Q: The target is an HTH cro/C1-type domain-containing protein from Stenotrophomonas, and the binder is a nanobody.

Target sequence: MGLDMSAIDDLIDLARSKCDRPSDRALAERLKMSPNSISVWRKGGKITDEHLALLIELSNSDPSIALQVRAEQASSKAEIRLWNHMLTRLASAALLGVMYIM

Starting nanobody: EVQLVESGGGLVQPGGSLRLSCVGSGRPFSSATVGWYRQAPGQEPEFLARIFTSGLTDYADSVKGRFTISRDLAKSTVYLQMDYLKPEDTAVYYCNAWWRATRRSAWGQGTQVTVSS

The predicted pose of the binder on its target:
């Protein structure tokens, strides 16, 4: 599909929109990181739990987006099974089913 | 070609509700960020709400709690539910779609919302 990294891209775009001058550079400065780190995340590089939490807080996003981010970053069959299982449980408990990248 | 058509505008009394629709053709909404904007005469355009391809939503503070954005991807449709409408909400409402992969956008022609006694 054409949406392999859309959750992390969306989260970064939303988080940067909360900066006074929205840009990946401004976001990186707000997070006290190099702008290269943002670029790495957009390209599928793994984000730490700390930085993911900061993006969620800055963007005022529903924390469940973290599951989508982890699912699209998953690299092993075991990781893929874990995150897809968790997303299925969340969908069953709350809303219509939501399927994510295998 | 991509086309967006807004509908659902009209005249409503203060405190009333309207549901706007934005129907897209030519390109799937599953790969777009779709947003709602409005412009009243003599004012700058105002962002209201958007829904990202991931399903994340974002709202302007001025409408948070009163407006709700949602989508039906099978129908290529994005909705704006507007509740507790006030005269200050009177404007032309536009939808916009943005496709990140191609850096392309499209705008609808707008639908008039008038809130008045």
């Amino acid at each position: 599909m054409g949406l392999d990294m859309s959750a992390i891209d969306d989260l970064i775009d939303l988080a940067r929109s909360k900066c006074d001058r929205p840009s990946d550079r401004a976001l990186a400065e707000r997070l006290k990181m190099s702008p290269n780190s943002i670029s790495v995340w957009r390209k599928g590089g793994k984000i730490t739990d700390e930085h993911l939490a900061l993006l969620i807080e800055l963007s005022n996003s529903d924390p469940s987006i973290a599951l989508q981010v982890r699912a699209e970053q998953a690299s092993s069959k075991a990781e893929i099974r874990l995150w897809n299982h968790m997303l299925t449980r969340l969908a069953s408990a709350a809303l219509l089913g939501v399927m994510y990248i295998m | 070609e991509v086309q967006l058509v807004e509908s659902g505008g009209g005249l409503v009394q203060p405190g009333g509700s309207l549901r706007l629709s934005c129907v897209g053709s030519g390109r799937p909404f599953s790969s777009a960020t779709v947003g709602w904007y409005r412009q009243a005469p003599g004012q700058e355009p105002e962002f209201l709400a958007r829904i990202f391809t991931s399903g994340l939503t974002d709202y302007a503070d001025s409408v948070k709690g009163r407006f709700t954005i949602s989508r039906d991807l099978a129908k290529s449709t994005v909705y704006l539910q507007m509740d507790y409408l006030k005269p200050e909400d009177t404007a032309v409402y536009y939808c916009n779609a943005w496709w990140r992969a191609t850096r392309r956008s499209a705008w609808g022609q707008g639908t008039q919302v008038t809130v008045s006694s």

Where do they meet?

A: On a mostly helical patch, where the target's acidic Asp9, Asp10 and Asp13 adjoin its hydrophobic Leu11, Leu14 and Ile65. The nanobody's CDR2 loop makes most of the contacts, joined by Arg100 from CDR3. Numbering is sequential along each chain, with no antibody scheme. All structures here are computed, and each effect on binding is judged from a modelled interface, not measured.

Q: What does the first trial, S31H+F52R+T57I, do?

A: The predicted effect is strongly negative. Beforehand, the binder's Phe52 rests against target Asp10 and Leu14, its Thr57 grazes that leucine, and its Ser31, in CDR1, has no steady partner. Afterwards the nanobody cannot be placed reliably. A charged arginine may suit the leucine surface poorly, but the swaps cannot be separated.

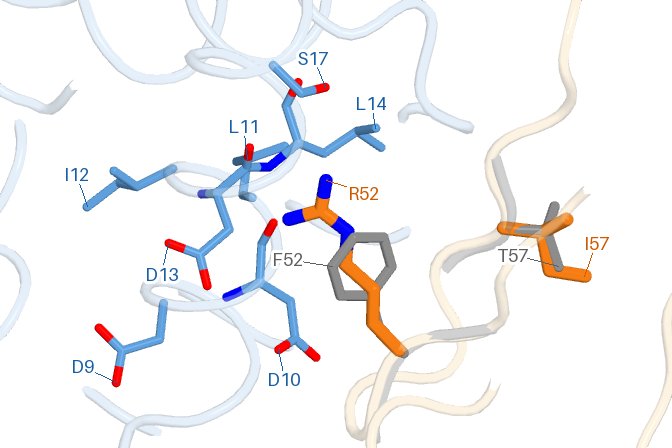
F52R and T57I overlaid on the earlier pose near target Asp10 and Leu14, with old side chains gray, new ones orange and target residues blue. These views use one predicted model apiece and draw its polar contacts as dashes; only those that persist from model to model count as bonds in the text.

Q: And S30F+S31V+F52Y?

A: This is expected to be a much weaker binder than the start. Binder Ser30 only brushes target Leu3, so Phe52 is again the main contact altered. Tyrosine keeps the ring and adds a hydroxyl, while CDR1 becomes greasier. With no dependable pose, the cause stays open.

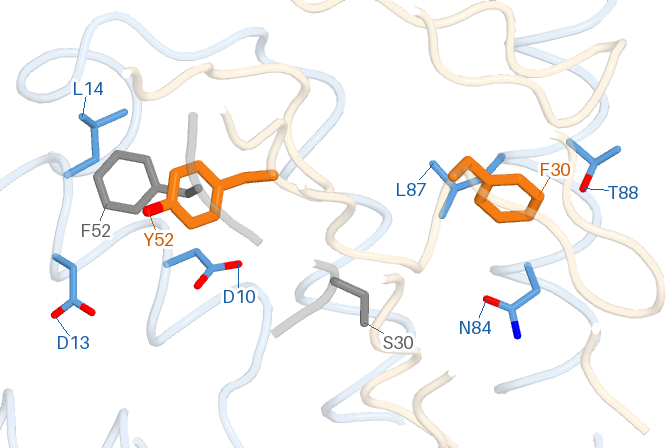
F52Y and S30F, with target residues including Asp10, Leu14 and Leu87.

Q: How does S31L+T53V+R100H fare?

A: Its predicted effect is very negative, and no convincing complex emerges. In the start, binder Thr53 hydrogen-bonds to target Asp10, and binder Arg100 forms salt bridges with target Asp10 and Asp13. Valine lacks the hydroxyl, and histidine is shorter than arginine and mostly neutral, so the acidic patch may lose partners.

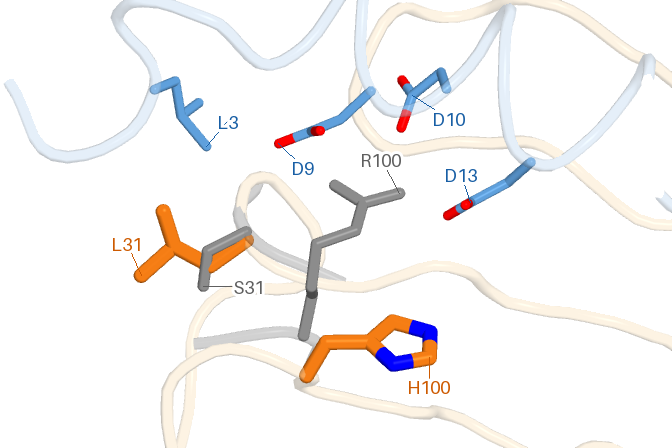
R100H and S31L laid onto the earlier pose, beside target Leu3, Asp9, Asp10 and Asp13.

Q: What about T53P alone?

A: The predicted effect is positive, making this the running best. Proline gives up threonine's hydrogen bonds to target Asp10 and only skims that residue and target Ser6, so these contacts don't explain the gain. Its rigid ring may hold CDR2 in a useful shape.

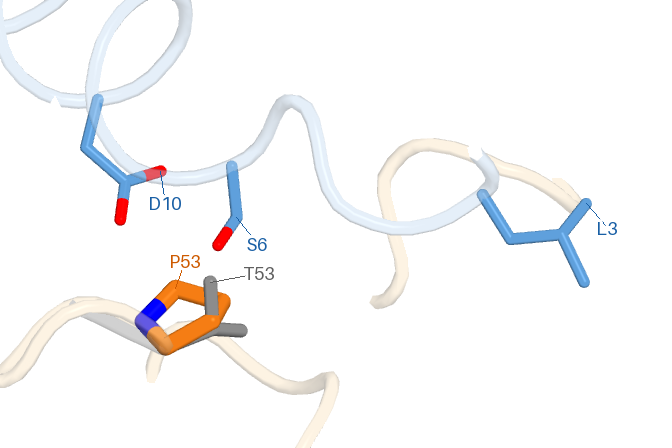
T53P beside target Leu3, Ser6 and Asp10.

Q: With Pro53 carried forward, what comes of F52W+T57I+R100M?

A: A far weaker binder is expected. In the running best, Arg100 pairs with target Asp9, Asp10 and Asp13, which uncharged methionine cannot do. Tryptophan also enlarges the ring facing target Leu14. Either could matter, and the variant has no trustworthy pose to inspect.

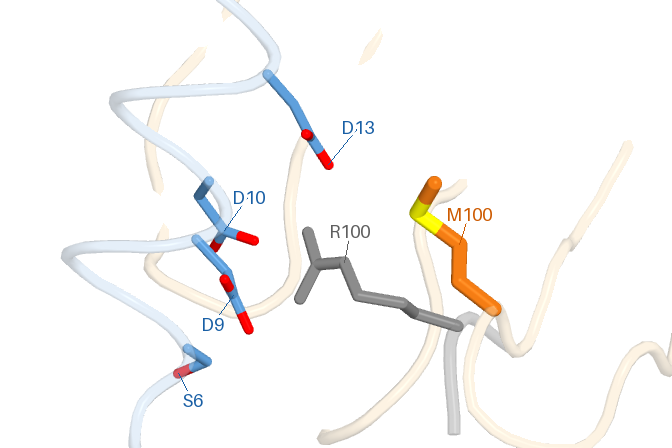
R100M superimposed on the earlier pose, near target Ser6, Asp9, Asp10 and Asp13.

Q: What happens with P53Y?

A: The predicted effect is negative. Where proline makes only light contact, tyrosine lies against target Met5 and Ser6 and hydrogen-bonds to Glu72, with a backbone hydrogen bond to Asp10 too. Elsewhere, however, binder Arg50 loses its hydrogen bond to target Ser17, binder Ser54 its backbone bond to target Gln68, and binder Arg100 its salt bridge to target Asp9. Accommodating the ring seems to shift the surrounding interface.

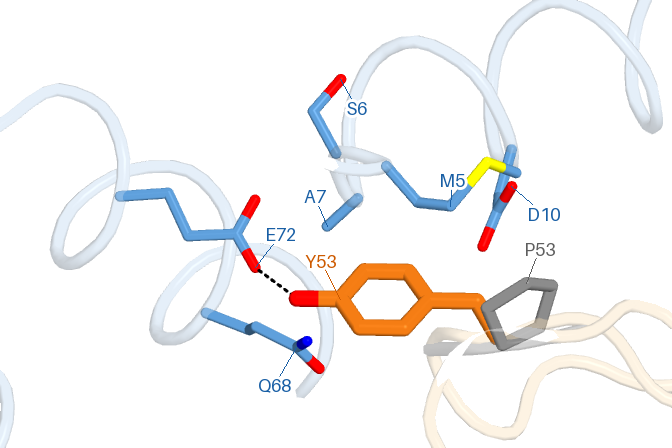
P53Y among target Met5, Ser6, Asp10, Gln68 and Glu72.

Q: And S30D+S31K+T57L?

A: It is expected to be a stronger binder and becomes the running best. Binder Lys31 forms a salt bridge with target Asp4, where serine had no lasting contact. The binder's position 30 stays unengaged, and its Leu57 grazes target Leu14 as threonine did. The new charge pair is a plausible reason, though no trial isolates it.

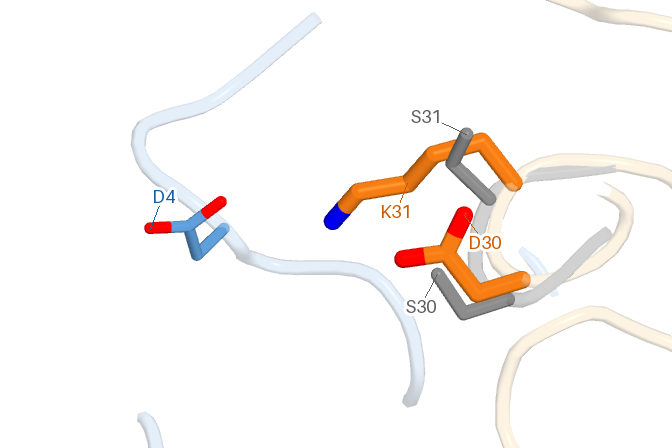
S31K and S30D, shown with target Asp4.

Q: Keeping those swaps, what does R50Y+S54G+L57A do?

A: The predicted effect is sharply negative, leaving the nanobody's position uncertain. In the running best, Arg50 hydrogen-bonds to target Ser17, while binder Ser54 nestles against target Ala7 and Asp10 and hydrogen-bonds to Asp10 and Gln68. Glycine removes the hydroxyl and loosens the backbone, which may unsettle that network, although the other swaps could contribute.

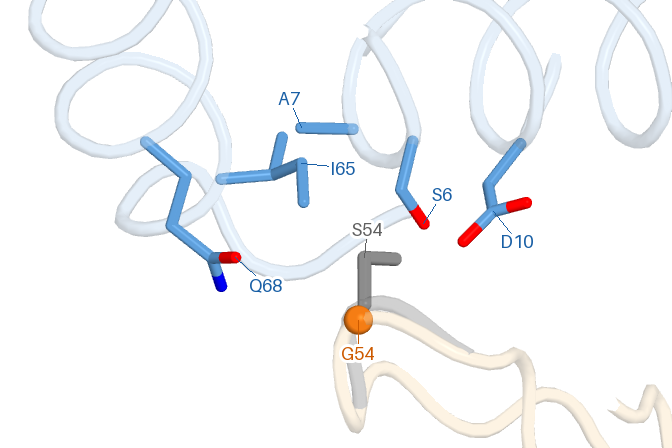
S54G mapped onto the earlier pose, near target Ala7, Asp10 and Gln68.

Q: What about S54G+L56A+L57A?

A: Expect a much weaker binder. The nanobody's Leu56 normally sits against target Asp10, Leu11, Leu14 and Ile65. Alanine is probably too small to cover that largely hydrophobic surface, and the hydroxyl of binder Ser54 disappears at the same time. No reliable arrangement is found.

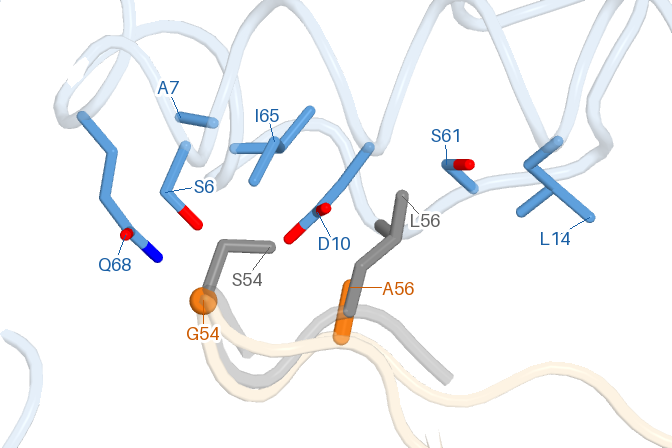
S54G and L56A on the earlier pose, with target Asp10, Leu14, Ile65 and Gln68.

Q: How does F52W do by itself?

A: The predicted effect is strongly negative. Phenylalanine fits against target Asp10 and Leu14, whereas tryptophan yields no credible pose. Since this is a lone swap, being aromatic appears insufficient here, and the larger ring may simply not fit.

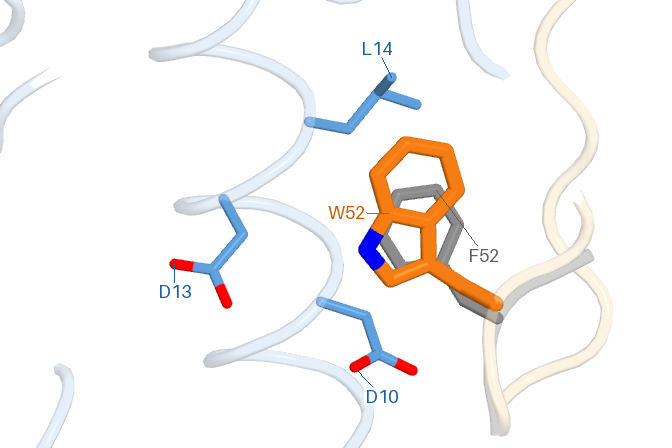
F52W next to target Asp10, Asp13 and Leu14.

Q: And F52H+P53Q+L56Q?

A: This variant is expected to be a far weaker binder. Its parent's Phe52 and Leu56 both cover target Leu14, and both become polar, while the loop also loses its proline. Poorer hydrophobic packing is a reasonable inference, but the new contacts are too uncertain to confirm it.

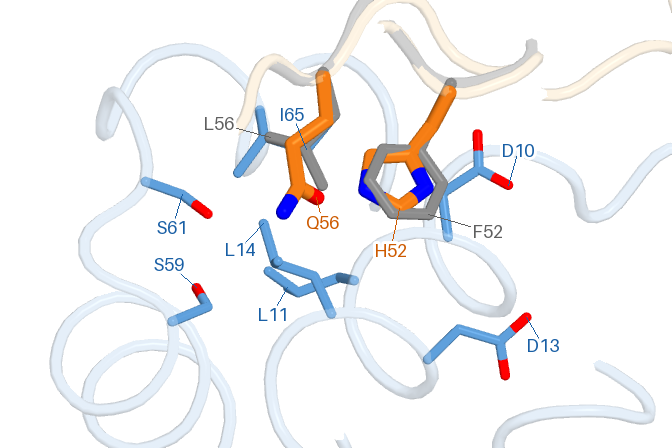
L56Q and F52H overlaid on the earlier pose, by target Asp10, Leu11, Leu14 and Ile65.

Q: What is the result of R50Q+D58E+R100H?

A: A large negative effect is predicted, with no settled pose. Binder Asp58 ordinarily touches target Leu14 and forms a salt bridge with target Lys18; glutamate keeps the charge but extends the reach. Replacing the arginines also removes positive charge facing an acidic site and changes the partner of target Ser17. Any of these might be responsible.

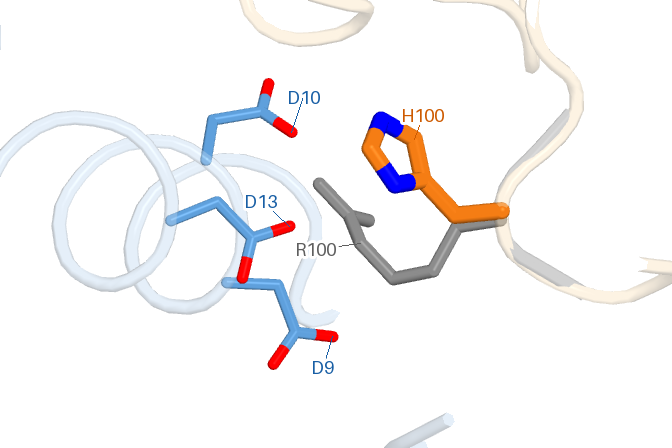
R100H placed on the earlier pose, facing target Asp9, Asp10 and Asp13.

Q: How about K31D+S54T+L56F?

A: It is expected to be a much weaker binder. Aspartate replaces the lysine paired with target Asp4, potentially turning attraction into repulsion. Threonine and phenylalanine add bulk where binder Ser54 and Leu56 already lie close to the target. Crowding is only a guess, since the complex is poorly defined.

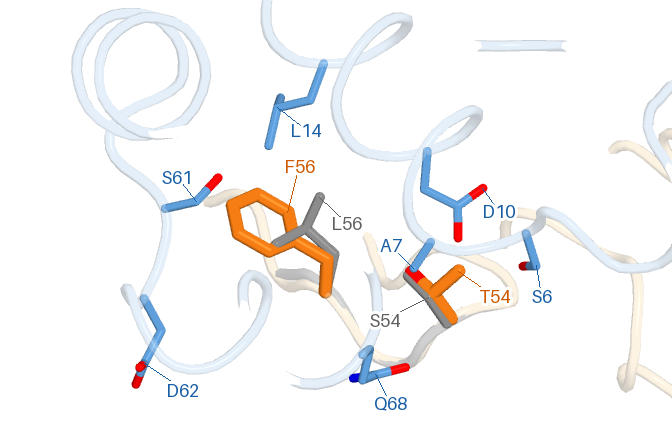
S54T and L56F laid onto the earlier pose, near target Ala7, Asp10, Leu14 and Gln68.

Q: What does F52L do?

A: The predicted effect is very negative. Leucine still meets target Asp10 but loses phenylalanine's contact with target Leu14. Taken with the tryptophan trial, this suggests a need for a particular size and shape: enough reach to span both residues without excess bulk.

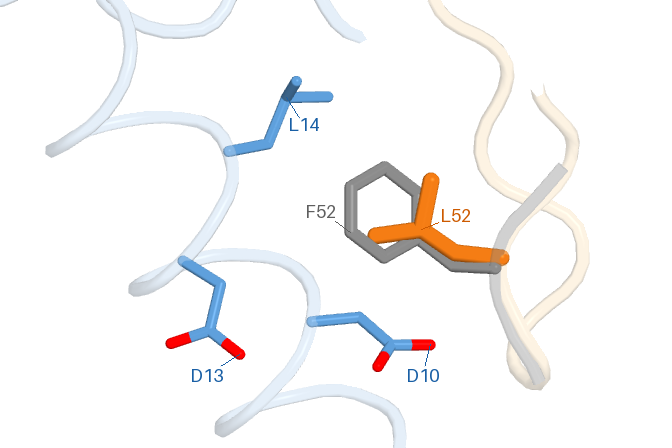
F52L alongside target Asp10, Asp13 and Leu14.

Q: And L56D?

A: A far weaker binder is expected, and it has no clear placement. The swap trades leucine's packing against target Leu11, Leu14 and Ile65 for a carboxylate. Burying a charge there is probably costly, especially beside the target's own negative Asp10.

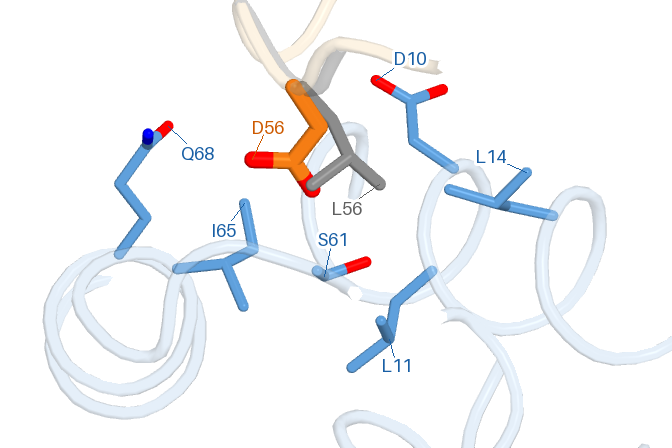
L56D superimposed on the earlier pose, among target Asp10, Leu11, Leu14 and Ile65.

Q: What comes of D30P+P53T+D58L?

A: The predicted effect is heavily negative, without a dependable pose. Leucine cannot keep binder Asp58's salt bridge to target Lys18. Threonine reverses the earlier favorable swap at binder position 53, and proline could reshape CDR1 even though Asp30 has no steady target contact. Their individual shares are unknown.

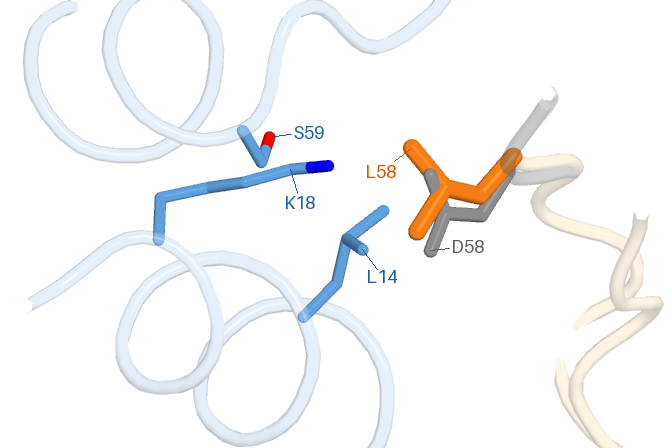
D58L on the earlier pose, beside target Leu14, Lys18 and Ser59.

Q: Which design is best overall?

A: The one carrying S30D+S31K+T53P+T57L. It is expected to be a much stronger binder than the start, though confidence in its modelled interface is moderate.

Final sequence: EVQLVESGGGLVQPGGSLRLSCVGSGRPFDKATVGWYRQAPGQEPEFLARIFPSGLLDYADSVKGRFTISRDLAKSTVYLQMDYLKPEDTAVYYCNAWWRATRRSAWGQGTQVTVSS

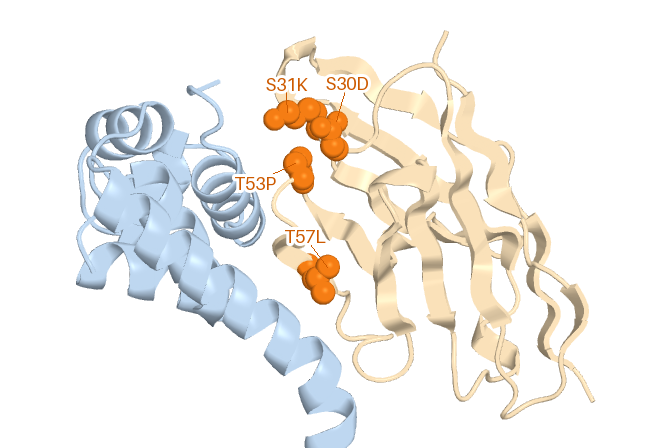
The whole final complex, with the target pale blue, the binder pale orange and side chains that differ from the start as orange spheres.

Q: What does this target want from a binder?

A: The predictions favor a closely fitted CDR2, with Phe52 spanning target Asp10 and Leu14 and hydrophobic Leu56 covering target Leu11, Leu14 and Ile65. Proline is the preferred residue of those tried at binder position 53. Small, polar Ser54 supplies hydrogen bonds to target Asp10 and Gln68.

Around that core, they favor complementary partners: binder Lys31 for target Asp4, binder Arg50 for target Ser17, binder Asp58 for target Lys18, and binder Arg100 for the target's aspartate cluster. Support for these and for Ser54 is less direct, because they change only in combined swaps.

On the binder, the predictions argue against resizing Phe52, putting an acid at position 56, or adding a bulky ring at 53 that gains local contacts at the expense of those around it.